# Designing a minibinder against catechol O-methyltransferase

Target, catechol O-methyltransferase: MNVGDEKGSILDSVVNEVSPVTVLELGTYCGYSTVRIARLLLPGACVITLEFNPDYAAIASQVIKWAGLEDKVQLVEGASGDWIPRMKEHFGVHAFDLVFLDHWKERYLPDTKLLEECGLIQKGTVLLADNVICPGTPDYLEYVRNSPRYNSQYYRSHLEYTKAEDGLEKSVFLGY

Starting binder, 70 residues: DLDDLLEELIELAREMDEDDDDYFEIKIFIDLLFIIRLFGDVSEEFVRYAEPKAKRLIKRFKRRRRRKRQ

Predicted structure:
């Protein structure tokens, strides 16, 4: 899923606020949000981005290369459920500072729980989820809004080509 | 021109049913053109890759619309 210009500005503000060292992006797509995140990272920081579709991953790889951001991005092809348990060993990550959820909406909740189980979310980790209204992620929203382990905030937006409401949900993990 | 191409793709996306097989492909190319605009200075390789694919997509969809009208 892409974020468009309006949602792109919201993404930019969250990245700048967090100043993350390690970012996980679930759903690279063509690399638009990947490029927006990576261009704002301080030296030594990186984004690991996952894409299931090999055709999209190939496009994103070229886009990242042409943007000159290869040194800040690690693109992995495959299912999030397979890769999340491998993140610590493969990339040497302890926990992510920012997680951007922009993949299959039915995966938002199970992947968030998997990240918790794998110890990849720690106190201060920010989850930013796109498309929480359209097409929507009601189970994910219920979880992060009702859990005492998250402090959540909704950012209203619109689909770029419509006047339909959509938005992003930012959730700060408060600890186990 | 990239701005003209972007506007044309956005207008096509507005007119499409989101269940249309071509809808996601058009959205991908809209995002690619936004990336080109975001950087201002884009590599010639990126433009050479993205621009002809977007033009072919627009041409294909316009042929689809013409056939449906007939």
């Amino acid at each position: 899923m892409n974020v468009g210009d309006e949602k792109g500005s919201i993404l930019d503000s969250v990245v700048n606020e967090v100043s993350p060292v390690t970012v996980l992006e679930l759903g690279t797509y063509c690399g638009y949000s990947t490029v927006r995140i990576a261009r704002l990272l301080l030296p030594g920081a990186c984004v690991i981005t996952l894409e299931f579709n090999p055709d999209y991953a190939a496009i994103a790889s070229q886009v990242i290369k042409w943007a000159g951001l290869e040194d800040k991005v690690q693109l992995v092809e495959g299912a999030s459920g397979d890769w999340i348990p491998r993140m610590k060993e493969h990339f040497g990550v302890h926990a992510f500072d920012l997680v951007f959820l922009d993949h299959w909406k039915e995966r938002y909740l199970p992947d968030t729980k998997l990240l918790e189980e794998c110890g990849l979310i720690q106190k201060g980790t920010v989850l930013l989820a796109d498309n929480v209204i359209c097409p929507g992620t009601p189970d994910y929203l219920e979880y992060v809004r009702n859990s005492p382990r998250y402090n959540s905030q909704y950012y209203r937006s619109h689909l770029e080509y419509t006047k339909a409401e959509d938005g992003l949900e930012k959730s700060v993990f408060l600890g186990y | 021109d990239l701005d003209d191409l972007l506007e044309e793709l956005i207008e096509l996306a507005r007119e499409m049913d989101e269940d249309d097989d071509d809808y996601f492909e058009i959205k991908i190319f809209i995002d690619l053109l936004f990336i080109i605009r975001l950087f201002g200075d884009v590599s010639e390789e990126f433009v050479r890759y993205a621009e002809p694919k977007a033009k072919r997509l627009i041409k294909r969809f316009k042929r689809r619309r013409r056939r449906k009208r007939q």

The binder's first helix lies against target Y161, its second against target C30, Y32, R36, R39 and V63, and its third against target W66. A loop between the last two meets target V35 and A67. All structures and outcomes here are model predictions, untested by experiment.

## 1. What does I35Y + S43M do?

The pair is predicted to be strongly deleterious. Binder I35 rested on target Y32 and binder S43 grazed target W66, but the variant has no reliable pose to show which change is responsible.

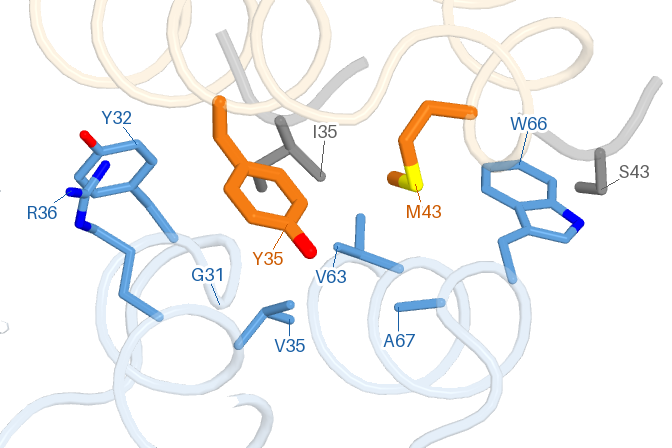
I35Y + S43M near target Y32, V35 and W66, with old side chains gray, new ones orange and target residues blue. These views use one predicted model apiece and draw its polar contacts as dashes; some don't hold up in repeat predictions, and the text doesn't count them.

## 2. How does I28M + D31F fare?

It ranks about level with the start. Binder residue 28 trades a glancing touch on target C30 for packing against I59. Binder F31 keeps the aspartate's contacts with target C30 and Y32 and adds Y29 and E160, while binder F24 gains a backbone hydrogen bond to target Y29. Extra contacts need not improve a design.

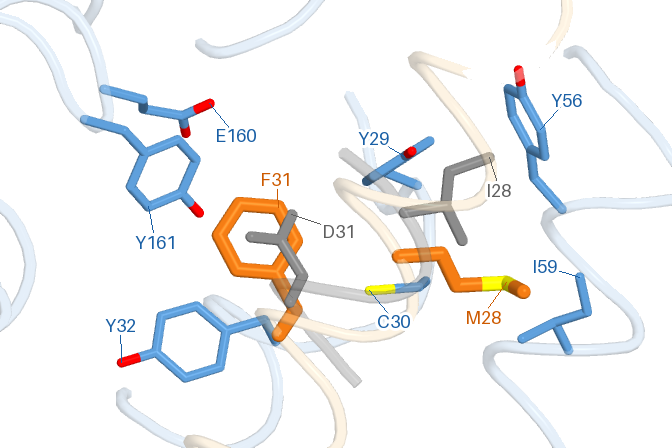
I28M + D31F among target Y29, C30, Y32, I59 and E160.

## 3. Does L38I make a difference?

The change is predicted to be neutral. Isoleucine, like leucine, lies against target R36 and R39, and it also reaches Y32. Either shape seems able to cover the arginines' nonpolar stems.

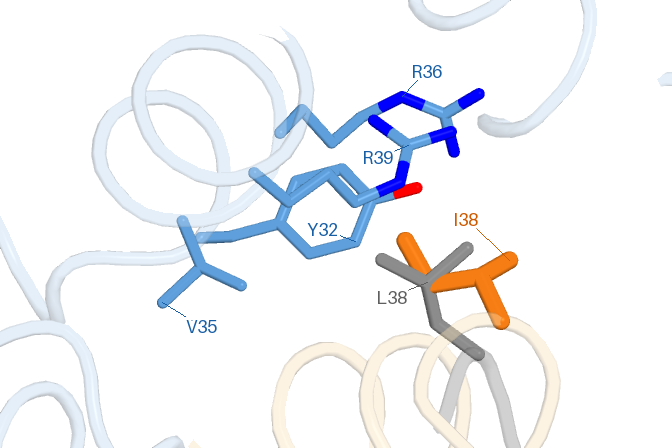
L38I beside target Y32, R36 and R39.

## 4. What about I10M + I28V?

Predicted affinity is essentially unchanged. Binder residue 10 stays on target Y161, and binder V28 settles against target C30 and I59. Both positions appear to tolerate another nonpolar side chain.

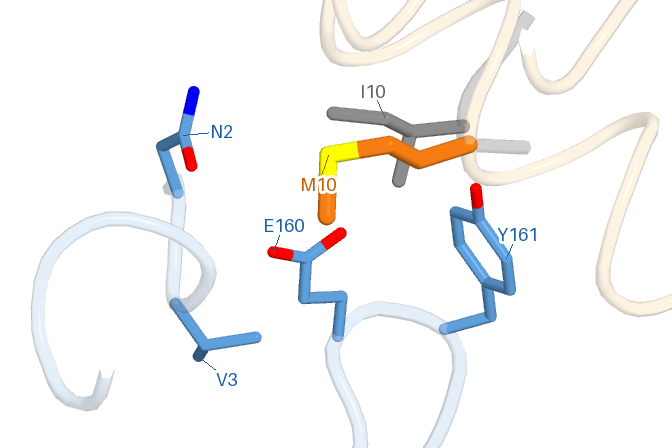
I10M near target V3 and Y161.

## 5. What follows from L32D + F39V?

This variant ranks far lower and cannot be placed with confidence. Binder L32 lay against target V63, and binder F39 against target V35 and A67. Burying a charge or shrinking the loop's side chain could each spoil these nonpolar contacts.

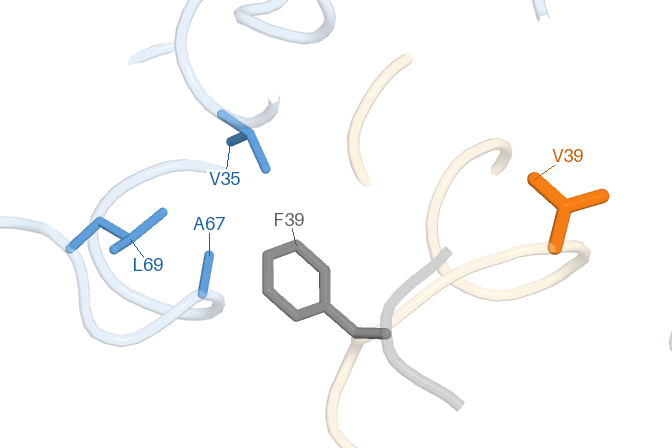
F39V near target V35, A67 and L69, with the variant laid onto the earlier design's pose.

## 6. Does D31N matter?

It is computed to be neutral. Asparagine sits against target C30 and Y32 just as aspartate did, suggesting that the negative charge is dispensable here.

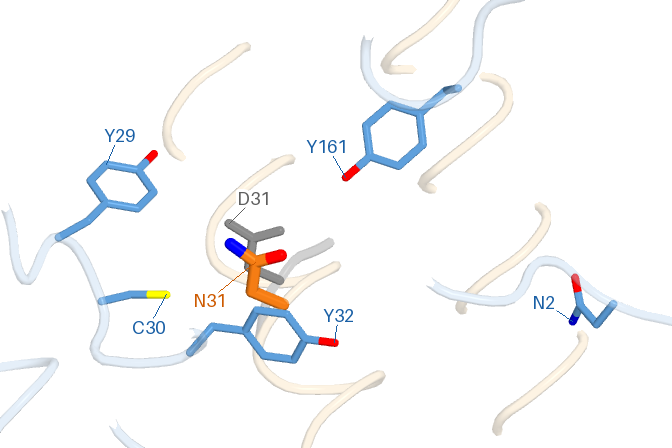
D31N beside target C30 and Y32.

## 7. And I10L?

The ranking hardly moves. Leucine covers target Y161, as isoleucine and methionine did, so this ring seems to accept several aliphatic partners.

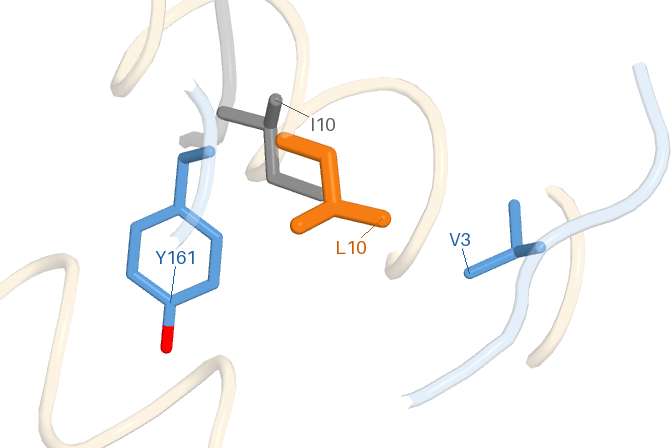
I10L near target V3 and Y161.

## 8. How does L38Q + Y49M compare?

The combination is computed to be unfavorable, and no dependable pose emerges. It puts a polar amide where binder L38 met target R36 and R39, and removes the binder ring that lay on target W66. Either could account for the drop.

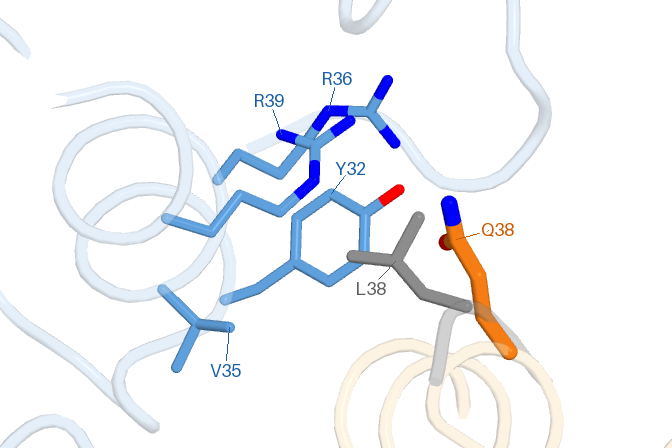
L38Q near target R36 and R39.

## 9. What happens with I28V + Y49F?

The predicted effect is neutral. Binder V28 meets target I59 in place of a faint touch on C30, and binder F49 stays on target W66, so the tyrosine hydroxyl seems unnecessary. The starting sequence remains the best design so far.

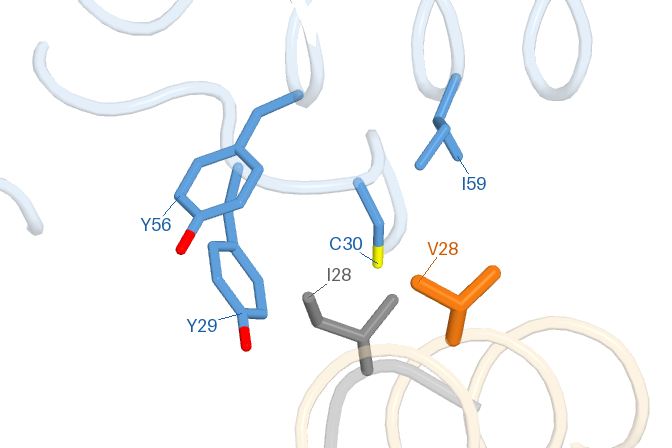
I28V near target C30 and I59.

## 10. What does F34R do?

It is predicted to be beneficial and is carried forward. Phenylalanine lay against target D5 and Y32. Arginine keeps the Y32 contact and forms a salt bridge with target E160, while binder I28 now presses on target C30. A long, positive side chain probably suits this acidic neighborhood better than a nonpolar ring.

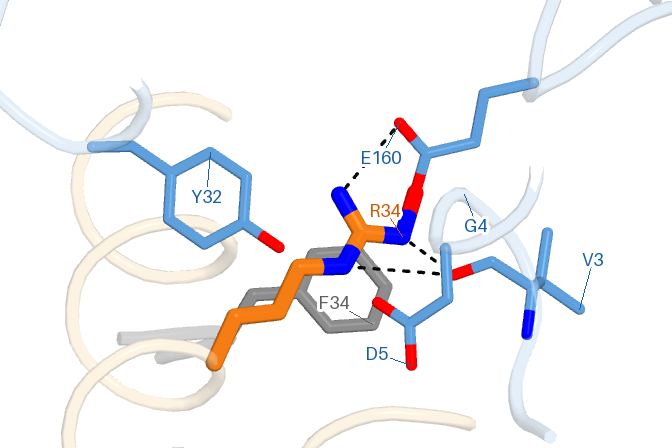
R34 replacing F34 among target D5, Y32 and E160.

## 11. How does F39M + Y49W fare?

Predicted affinity is much higher, and both changes join R34 in the best design so far. In the preceding design, binder F39 touched target V35 and R39; methionine keeps both and reaches L69. Binder W49 remains on target W66, which now also packs against binder S43 and shares a backbone-to-backbone hydrogen bond with it. Binder I28 shifts from target C30 to Y29.

A flexible methionine may seat the loop better, and tryptophan offers a broader ring, but their contributions cannot be separated.

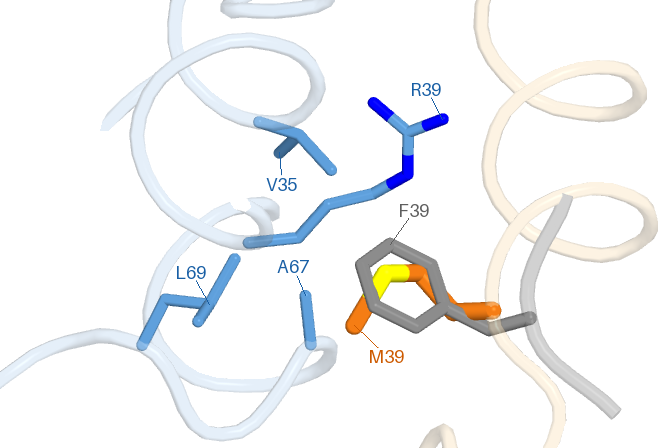
F39M among target V35, R39, A67 and L69.

## 12. What is the effect of D31S?

The variant ranks lower than the best design so far. Serine keeps target Y32 but loses C30. Packing of binder I10 on target Y161 and of binder S43 on target W66 also disappears. Since asparagine was tolerated earlier, the likely problem is short reach rather than lost charge.

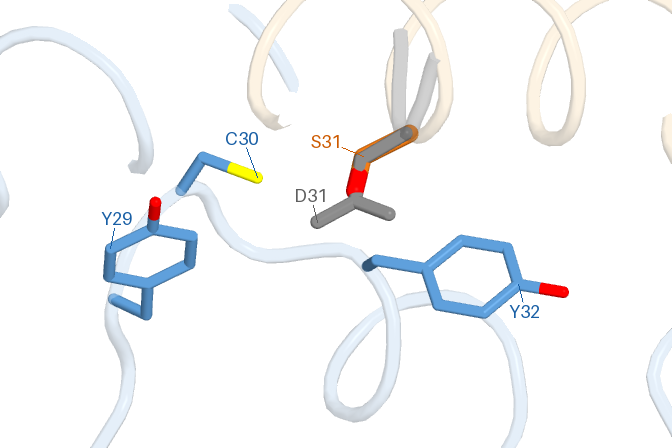
D31S near target Y29, C30 and Y32.

## 13. What about D31G + M39Y?

This pair is computed to be highly unfavorable. Binder G31 only brushes target C30 and Y32. Binder Y39 keeps target V35 but exchanges R39 and L69 for A67. Target W66 loses its hydrogen bond to binder S43 and its contact with binder E45, and binder I28 leaves target Y29. Glycine fits the concern about reach, though the bulky tyrosine may also contribute.

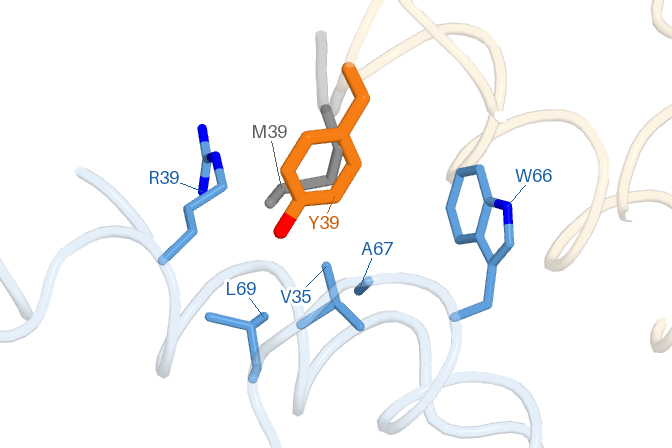
M39Y among target V35, R39, A67 and L69.

## 14. What comes of I28M + G40P?

The variant ranks higher, and both changes are kept. Binder residue 28 moves from target Y29 to C30. Binder L6 and E7 gain contact with target V3, and binder R34 hydrogen-bonds to the backbone of target G4.

Neither glycine nor proline at binder position 40 touches the target steadily, although proline may stiffen the loop. I28M brought no gain alongside D31F in an earlier background, and neither change can be credited alone.

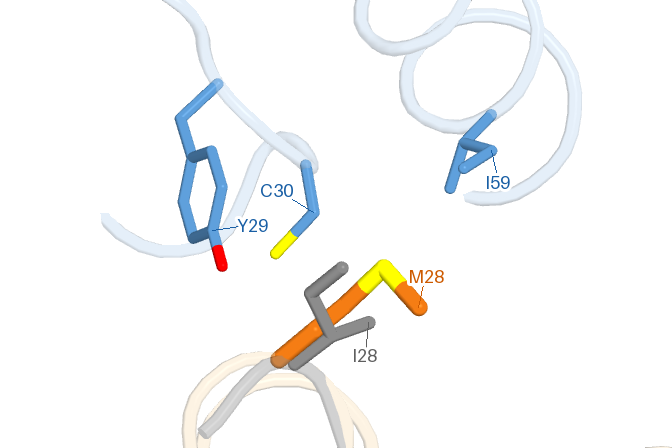
I28M near target Y29, C30 and I59.

## 15. How does D31N + I35M compare?

It is predicted to be deleterious. Binder N31 retains target Y32 but loses C30. Binder M35 adds target V63 to isoleucine's contacts with Y32 and V35, while binder E7 and I10 lose target V3. D31N alone was neutral in the starting design, which casts suspicion on methionine, but the background has since changed.

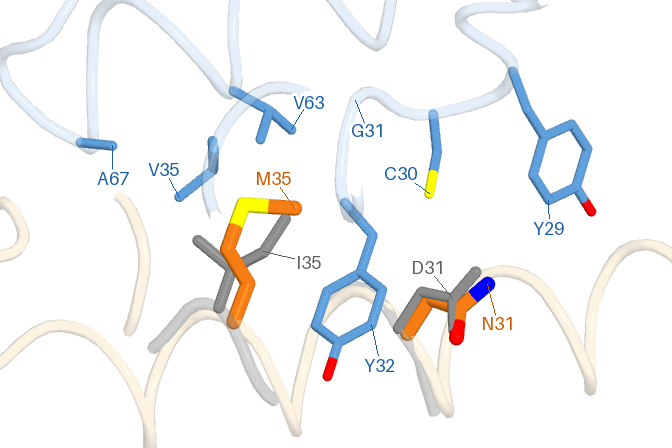
D31N + I35M among target C30, Y32, V35 and V63.

## What the predictions favor

The best design overall is variant 14, carrying I28M + F34R + F39M + G40P + Y49W. It ranks far above the start, with a confidently predicted interface.

Final binder: DLDDLLEELIELAREMDEDDDDYFEIKMFIDLLRIIRLMPDVSEEFVRWAEPKAKRLIKRFKRRRRRKRQ

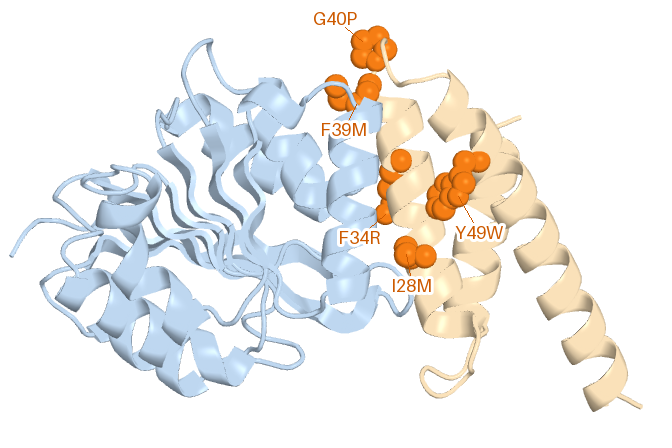
The final complex, with the target pale blue, the binder pale orange and side chains that differ from the start as orange spheres.

The predictions favor arginine at binder position 34, resting on target Y32 and pairing with E160; this is the only gain isolated to one change. They also favor methionine at binder 39, against target V35, R39 and L69, together with tryptophan at binder 49 on target W66. Methionine at binder 28, on target C30, is favored in combination with proline at binder 40.

Binder position 31 appears to need enough side chain to reach both target C30 and Y32. Aliphatic residues suit binder 10, on target Y161, and binder 38, on target R36 and R39. Binder L32 and I35 are best retained against target V63 and Y32, respectively.

The predictions argue against serine at binder 31. Less certainly, because these appeared only in pairs, they discourage glycine at 31, aspartate at 32, tyrosine or methionine at 35, glutamine at 38, valine or tyrosine at 39, and methionine at 43 or 49.